# A nanobody on the helical face of a YdhG-like protein

The nanobody covered a mostly helical surface of a YdhG-like domain-containing protein from Alphaproteobacteria. Hydrophobic side chains lay among charged ones there, with a short stretch of loop alongside. All structures here were predicted, and shifts in binding were computed from them rather than measured.

Target: MGKSQTVEEFLSALSHRRIDDIRALRRILLGVDPGVSERIKWNAPSFCWAGDDRITMRLHPGDRLELILHRGVKTKDASTFRFVDPTGRIEWAAPDRGVVRINDPEADIEELVALAKAWFAATA

Starting nanobody: EVQLVESGGGLVQAGESLRLSCAASGSLSNAILVGWYRQPPGKQREGVAAIILNGSITYAESVKGRFAISKANAKNTVYLQMNSLRPEDTAVYYCKVMTVRDSYWGQGTQVTVSS

Predicted structure:
Amino acid sequence: MGKSQTVEEFLSALSHRRIDDIRALRRILLGVDPGVSERIKWNAPSFCWAGDDRITMRLHPGDRLELILHRGVKTKDASTFRFVDPTGRIEWAAPDRGVVRINDPEADIEELVALAKAWFAATA
Amino acid sequence: EVQLVESGGGLVQAGESLRLSCAASGSLSNAILVGWYRQPPGKQREGVAAIILNGSITYAESVKGRFAISKANAKNTVYLQMNSLRPEDTAVYYCKVMTVRDSYWGQGTQVTVSS
Repeated sequence: MGKSQTVEEFLSALSHRRIDDIRALRRILLGVDPGVSERIKWNAPSFCWAGDDRITMRLHPGDRLELILHRGVKTKDASTFRFVDPTGRIEWAAPDRGVVRINDPEADIEELVALAKAWFAATA
Repeated sequence: EVQLVESGGGLVQAGESLRLSCAASGSLSNAILVGWYRQPPGKQREGVAAIILNGSITYAESVKGRFAISKANAKNTVYLQMNSLRPEDTAVYYCKVMTVRDSYWGQGTQVTVSS
């Protein structure tokens, strides 16, 4: 019987130059609300709210560290979806799918908490 | 390093109230989350209430309107006021402090709500 890998098991086995930043970012996202949960999705840590994945890390290729803001695996109607980006840092791929590049999560704690809280609320 | 000690648990009847306290051995100023989690019998630990970095407070849906979290910074203490308790609130309650570097948990305090 195969079992899902935990985020901690994944990170312990991960070879990535920015592992300390990844672990800090993980704690920041979990710290947004005690109801945030985590799992591995698309070979990366993913943070779930309201029953589905909403923020997923992108760690490859190389030393990439980004957050993918999304509304889960299935495509949803985005024609009326509106989100006011509190940071100005989101690079939009679609009206409800964006990318945030992470340079220094410790320096950006307040901004990242505000962004994640707003995204979870908008996509609940 | 921060040590956390919970107190205030016990056995109560449905509809009654309890107040939990969590005394921290050090400053909570660097915390990104200060909060309460609980583990019901035979179930996974779940979030209950938290104060996050900007002072915002969040609650699990199952406790909104009944529970209130607060902190006293001068005392390095976090409180959970639990009103209108139900048998479903029976659990070991844990205090948690999370920084970007680490997470600290208390040992837990048992809350049992009888019908």

Numbering runs sequentially along each chain and follows no antibody scheme. At the start, the binder's CDR1 and CDR3 met the helix carrying target Arg27. CDR2 reached from target Ile109 and Lys117 to the loop at Asp33 and Pro34, where the binder's framework residue Tyr37 also rested.

## The target loop and the surroundings of Arg27

The first mutant had leucine in place of Thr58, a CDR2 residue that lay against target Asp33 and Pro34 and hydrogen-bonded to the aspartate. It was expected to be a far weaker binder. No reliable pose emerged, perhaps because a wholly nonpolar side chain made a poor neighbour for a carboxylate.

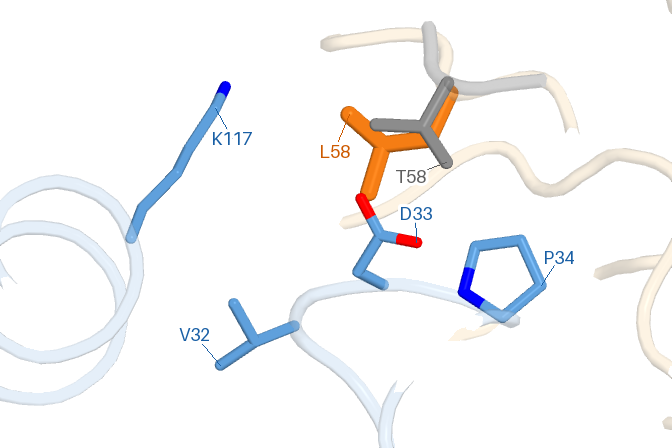
Leucine (orange, new) in place of binder Thr58 (gray, old), with target Val32, Asp33, Pro34 and Lys117 in blue. Dashes in these pictures mark polar contacts in a single prediction; the discussion ignores those that don't recur across predictions.

Glutamate in place of Ser103 altered a CDR3 residue that only grazed target Arg27. The modelled interaction got stronger, making this the best design so far. Glu103 also just grazed the arginine, while binder Ile32 lost contact with target Ile28 and binder Thr58 lost its hydrogen bond. These contacts did not explain the gain, though longer-range attraction to Arg27 may have helped.

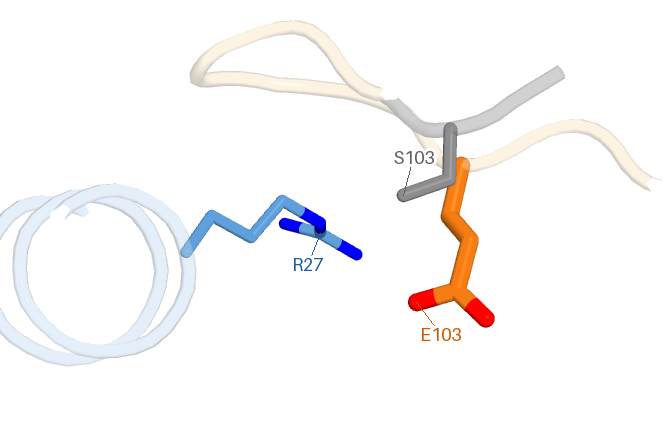
Glutamate in place of binder Ser103, with target Arg27.

The next mutant carried arginine in place of Thr99, also at the fringe of target Arg27. The change was predicted to be tolerated, with no clear benefit, and was not kept. Arg99 stayed just as peripheral, and binder Arg101 lost a backbone hydrogen bond to target Arg27 at no evident net cost.

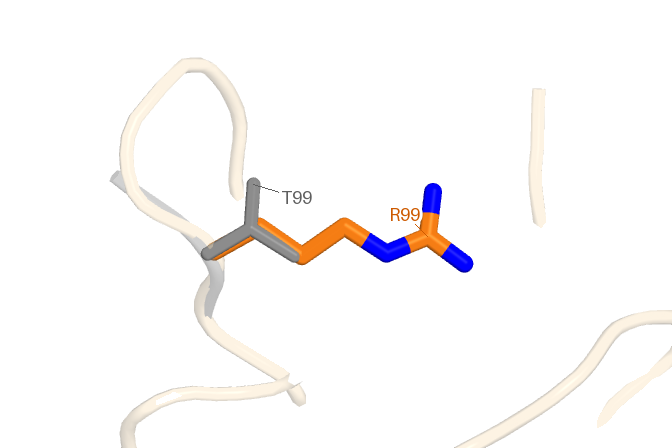
Arginine in place of binder Thr99, with no target residue near enough to draw.

Aspartate in place of Met98 came together with glutamine in place of Asp102. The methionine had rested on target Arg27 and Leu30, whereas Asp102 scarcely reached Arg27. The pair was predicted to be severely damaging, and the nanobody could not be placed with confidence. Trading a hydrophobic contact for a charge was a plausible cause, but neither change was tried alone.

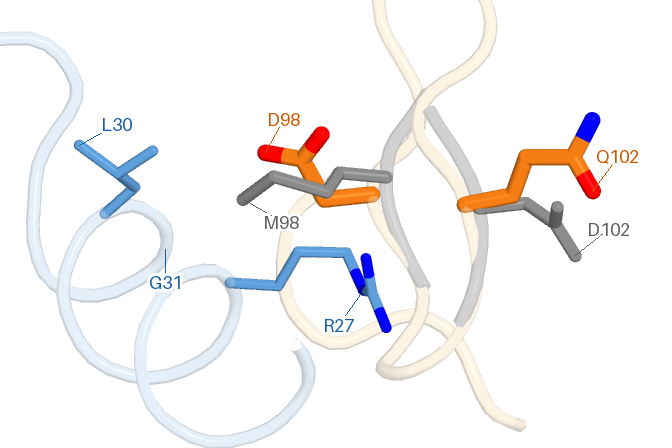
Aspartate in place of binder Met98 and glutamine in place of Asp102, with target Arg27, Leu30 and Gly31.

Another mutant combined tyrosine in place of Ala50, which sat against target Pro34, with threonine in place of Asp102, at the edge of target Arg27. The modelled interaction got much weaker, leaving no trustworthy pose. An aromatic ring may have been too bulky beside the proline, although the loss of Asp102 could also have mattered.

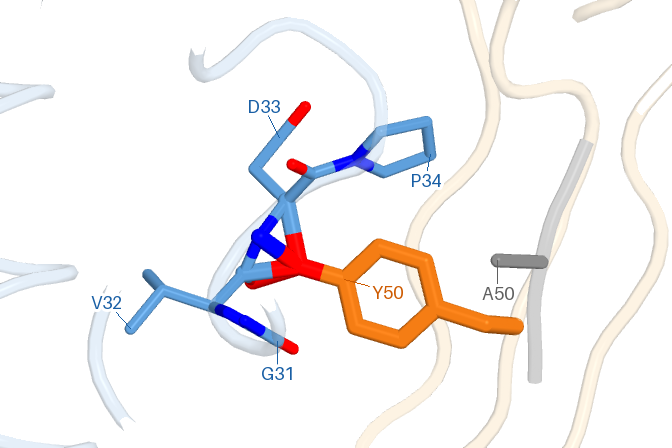
Tyrosine in place of binder Ala50, with target Gly31, Val32, Asp33 and Pro34.

## CDR3 across the helices

Phenylalanine in place of Leu33, aspartate in place of Val100 and arginine in place of Glu103 arrived together. On the target, the leucine had touched Gly31, the valine Ala24 and Glu106, and the glutamate, faintly, Arg27. This mutant was expected to be a much weaker binder, and its position was uncertain. Crowding at the glycine, repulsion from Glu106 or repulsion from Arg27 could each have contributed.

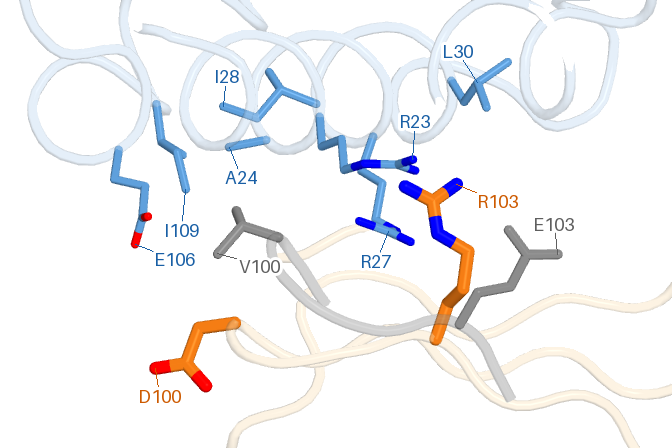
Aspartate in place of binder Val100 and arginine in place of Glu103, laid onto the earlier design's pose near target Ala24, Arg27, Ile28 and Glu106.

Lysine in place of Val100 changed only the residue lying on target Ala24 and Glu106. It was predicted to be highly damaging and gave no dependable complex. Despite the nearby glutamate, this spot seemed to need a nonpolar side chain, probably because partly burying a charge strips away its water.

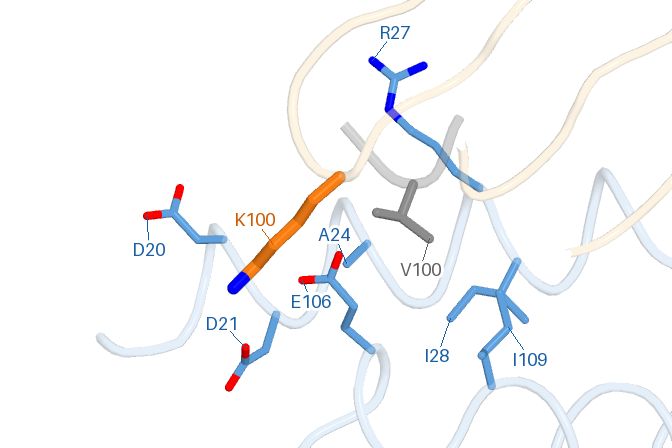
Lysine in place of binder Val100, with target residues including Ala24, Arg27, Ile28, Glu106 and Ile109.

Glutamine in place of Arg101 replaced a residue with a salt bridge to target Glu106 and a backbone hydrogen bond to target Arg27. The modelled interaction got weaker. Gln101 kept the backbone bond and hydrogen-bonded to Glu106, while binder Thr58 regained its bond to target Asp33 and its contact with Pro34. A neutral amide was apparently an incomplete substitute for the charge pair.

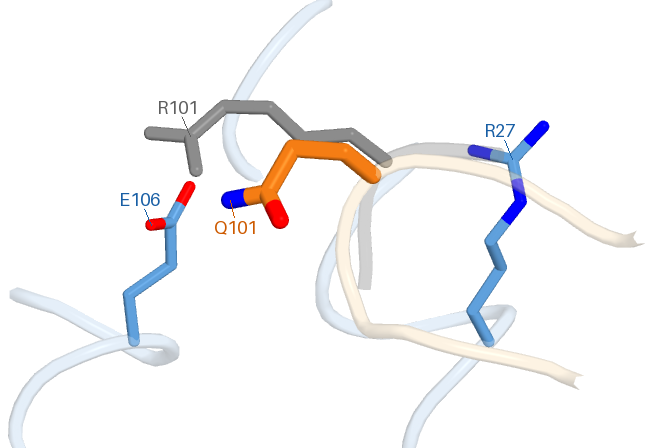
Glutamine in place of binder Arg101, with target Arg27 and Glu106.

Isoleucine in place of Thr99 returned to a position that hardly met target Arg27. The mutant was expected to be a weaker binder. Ile99 remained marginal and binder Ile32 recovered its contact with target Ile28, so the contacts offered no explanation.

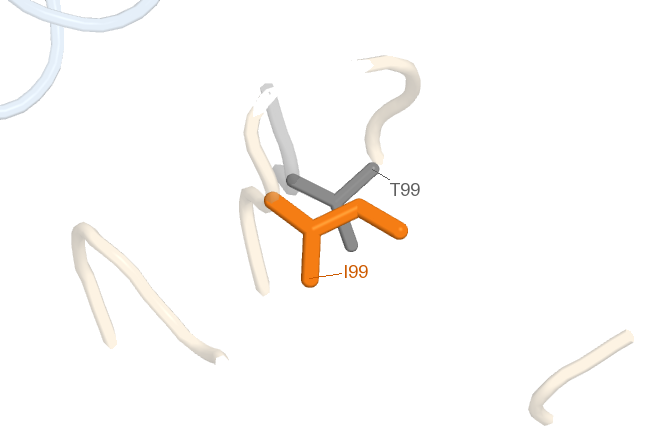
Isoleucine in place of binder Thr99, with no target residue close enough to show.

Isoleucine in place of Val100 added one carbon to the side chain on target Ala24 and Glu106. This was predicted to be advantageous, and it joined Glu103 in the best design so far. Ile100 lay against target Ile28 and Glu106, no longer against Ala24. The longer branched side chain probably filled the hydrophobic space between the helices more fully.

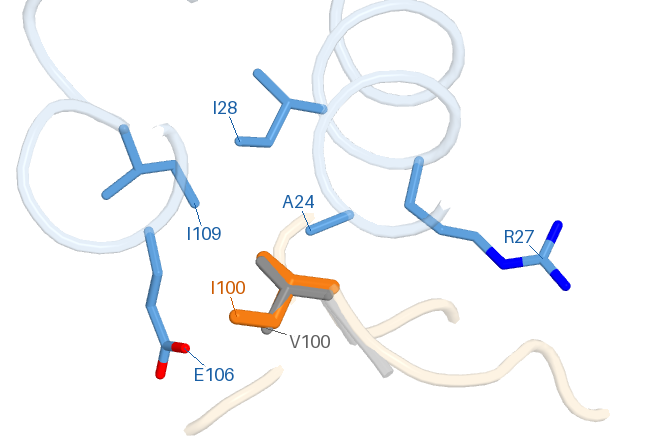
Isoleucine in place of binder Val100, with target Ala24, Arg27, Ile28, Glu106 and Ile109.

## The hydrophobic patch and its edges

Arginine in place of Leu53 was paired with leucine in place of Thr58. Leu53 had covered target Ile109, Glu110 and Val113, and Thr58 had leaned on target Asp33. The modelled interaction got far weaker, with no credible pose. Leu58 had already been damaging alone in the predictions, so the arginine's share could not be judged.

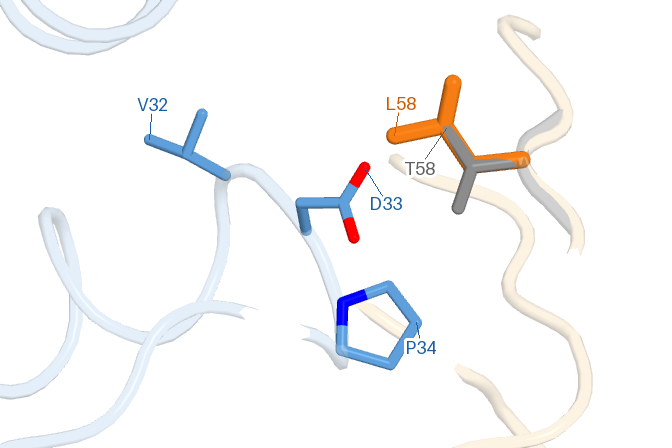
Leucine in place of binder Thr58, laid onto the earlier design's pose beside target Val32, Asp33 and Pro34.

In CDR1, lysine in place of Ile32 replaced a side chain resting on target Arg27. The mutant was expected to be a far weaker binder and could not be reliably positioned. A likely reason was the positive charge, brought close to both an arginine and nonpolar surface.

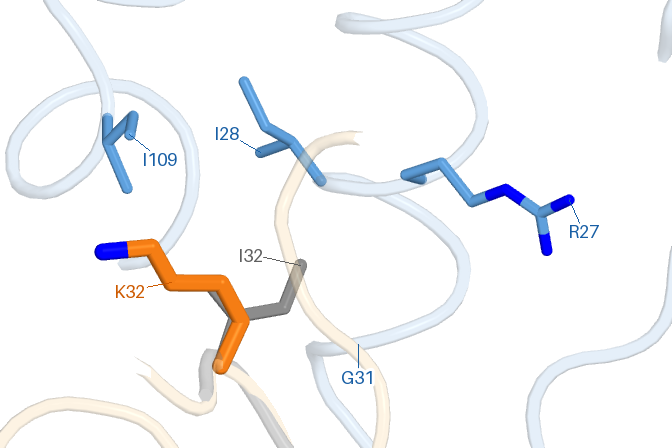
Lysine in place of binder Ile32, with target Arg27, Ile28, Gly31 and Ile109.

Aspartate in place of Thr99 put an acid where the threonine had brushed target Arg27. The change was predicted to be damaging. Asp99 still only brushed the arginine, and binder Ile32 gained contacts with target Ile28 and Gly31. With arginine tolerated here but isoleucine and aspartate disfavoured, an effect on loop shape was possible, though the contacts gave no clear answer.

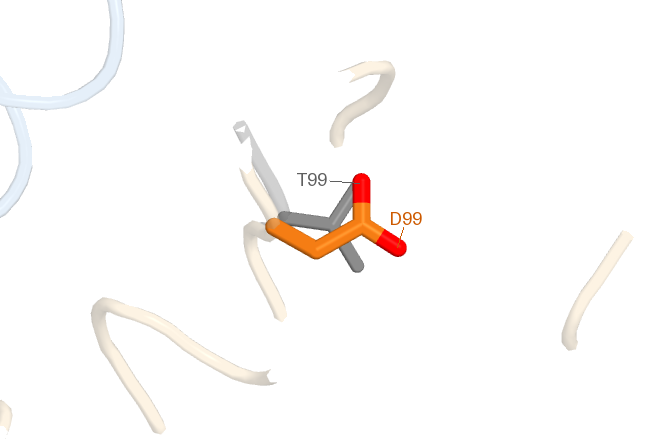
Aspartate in place of binder Thr99, with no target residue within drawing range.

Threonine in place of Ala50 and glutamine in place of Ile52 altered the CDR2 residues touching target Pro34 and Val32, respectively. Together they were predicted to be very damaging, and no convincing complex resulted. Both brought polar groups against nonpolar partners, and either could have been responsible.

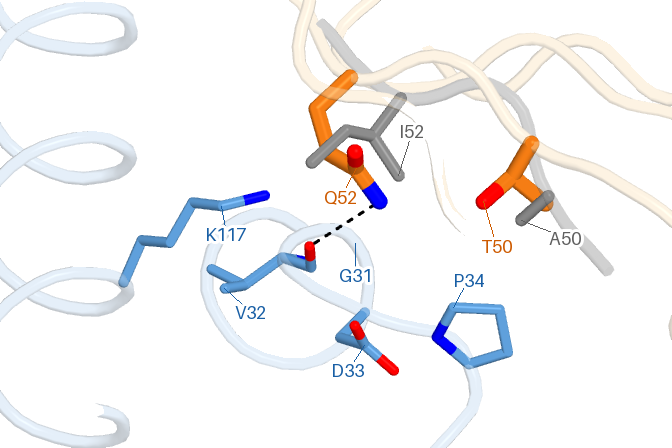
Glutamine in place of binder Ile52 and threonine in place of Ala50, with target Val32, Pro34, Lys117 and neighbours.

Leucine in place of Ile32 came with glutamate in place of Ser56. The isoleucine had lain on target Arg27, and the serine had just reached target Lys117. Expected to be a stronger binder, this mutant became the best design so far. Leu32 touched target Arg27 and Ile28, Glu56 lay along Lys117 and formed a salt bridge with it, and binder Ile100 picked up target Ile109. Closer hydrophobic fit, the new charge pair or both may have supplied the gain.

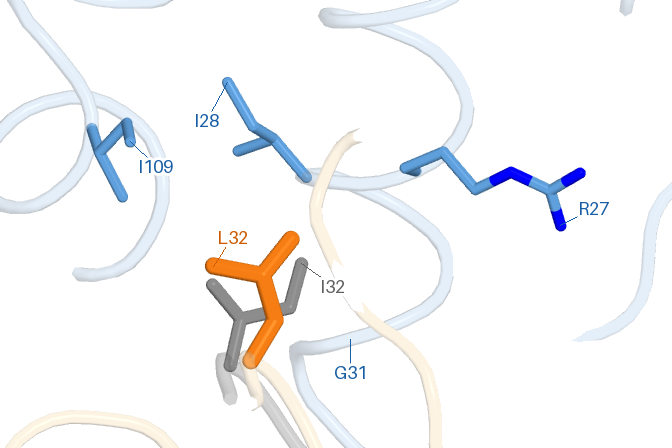
Leucine in place of binder Ile32, with target Arg27, Ile28, Gly31 and Ile109.

## The CDR2 and CDR3 sides of the interface

One mutant combined isoleucine in place of Leu53, glutamine in place of Thr58 and glutamate in place of Asp102. On the target, the leucine had covered Ile109, Glu110 and Val113, the threonine had hydrogen-bonded to Asp33, and the aspartate had skimmed Arg27. The modelled interaction got stronger, and all three changes were carried forward.

Ile53 kept the same partners, Gln58 lay against target Asp33 and Pro34 without the hydrogen bond, and Glu102 stayed peripheral. Binder Ile100 gained a backbone hydrogen bond to target Arg27, while binder Glu103 lost the close contact and salt bridge it had by then formed with that arginine. No single change could be credited, but the hydrogen bond at position 58 again appeared dispensable.

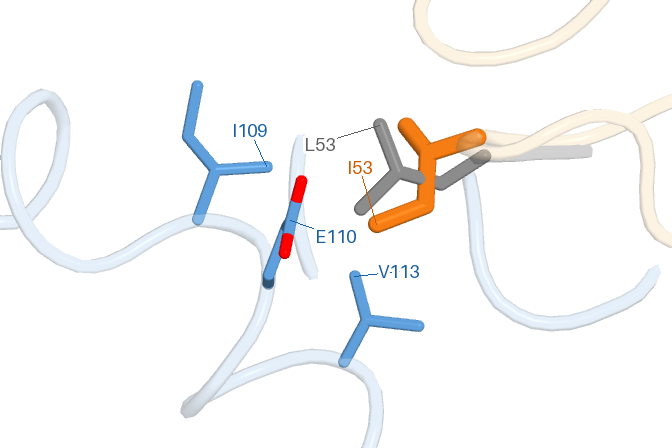
Isoleucine in place of binder Leu53, with target Ile109, Glu110 and Val113.

Next came asparagine in place of Ala50, aspartate in place of Glu56 and phenylalanine in place of Arg101. The alanine had touched target Pro34, the glutamate had paired with target Lys117, and the arginine had paired with target Glu106 and made a backbone hydrogen bond to Arg27. The combination was predicted to be severely damaging. Asn50 still met the proline and Asp56 kept the salt bridge, but Phe101 retained only the backbone bond, and binder Tyr37 lost target Pro34. The missing charge pair at 101 probably contributed, as with glutamine there, and Asn50 may have displaced the tyrosine.

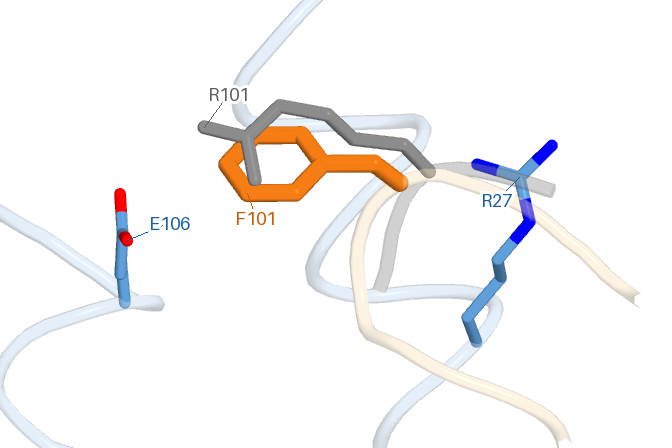
Phenylalanine in place of binder Arg101, with target Arg27 and Glu106.

Proline in place of Ile100 replaced a residue that touched target Ala24, Ile28, Glu106 and Ile109 and made a backbone hydrogen bond to Arg27. The modelled interaction got weaker. Pro100 preserved that bond and the Glu106 contact but lost the hydrophobic partners, suggesting that its compact ring could not reach them.

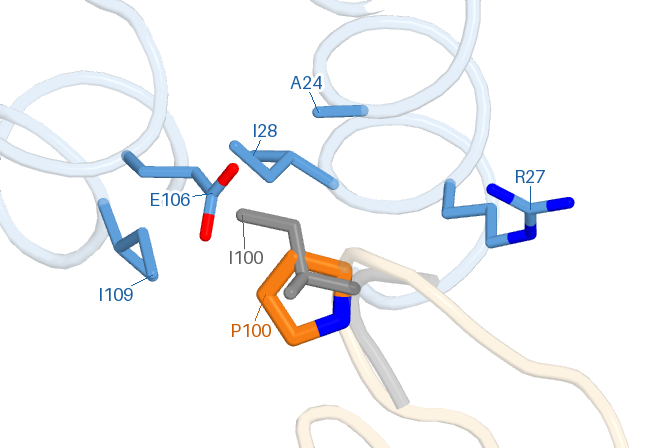
Proline in place of binder Ile100, with target Ala24, Arg27, Ile28, Glu106 and Ile109.

## The whole interface

The best design overall differed from the start in carrying Leu32, Ile53, Glu56, Gln58, Ile100, Glu102 and Glu103. It was expected to be a far stronger binder than the starting nanobody, and its interface was predicted with confidence.

Final nanobody: EVQLVESGGGLVQAGESLRLSCAASGSLSNALLVGWYRQPPGKQREGVAAIIINGEIQYAESVKGRFAISKANAKNTVYLQMNSLRPEDTAVYYCKVMTIREEYWGQGTQVTVSS

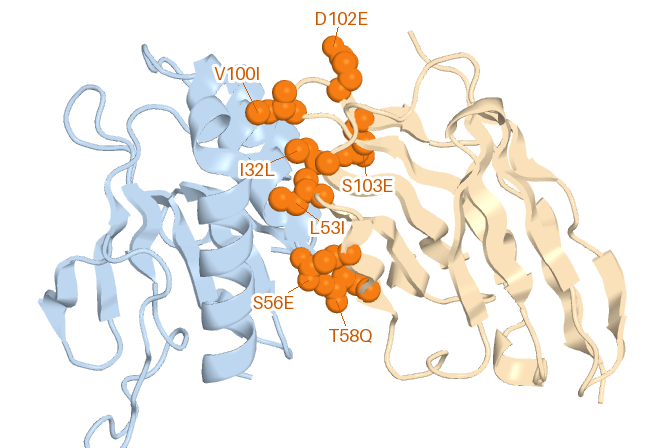
The final complex, with the target pale blue, the binder pale orange and side chains that differ from the start as orange spheres.

The predictions favoured a hydrophobic centre on the binder. Isoleucine did best among the residues tried at 100, reaching target Ala24, Ile28 and Ile109. Aliphatic side chains at binder positions 32, 33, 52 and 53 and methionine at 98 extended that surface, while the small Ala50 and Tyr37 covered target Pro34. Support for 33, 50, 52, 53 and 98 came only from combined changes, and Tyr37 was never varied.

Around the centre, the predictions favoured complementary charges: arginine at binder position 101 for target Glu106, and probably glutamate at 56 for target Lys117. They also preferred glutamate to serine at 103, near target Arg27, and a polar threonine or glutamine at 58, beside target Asp33. They argued against lysine at binder positions 32 or 100, proline at 100, leucine at 58, an uncharged residue at 101 and, less certainly, anything larger than alanine at 50. Even at the peripheral position 99, isoleucine and aspartate were predicted to weaken binding.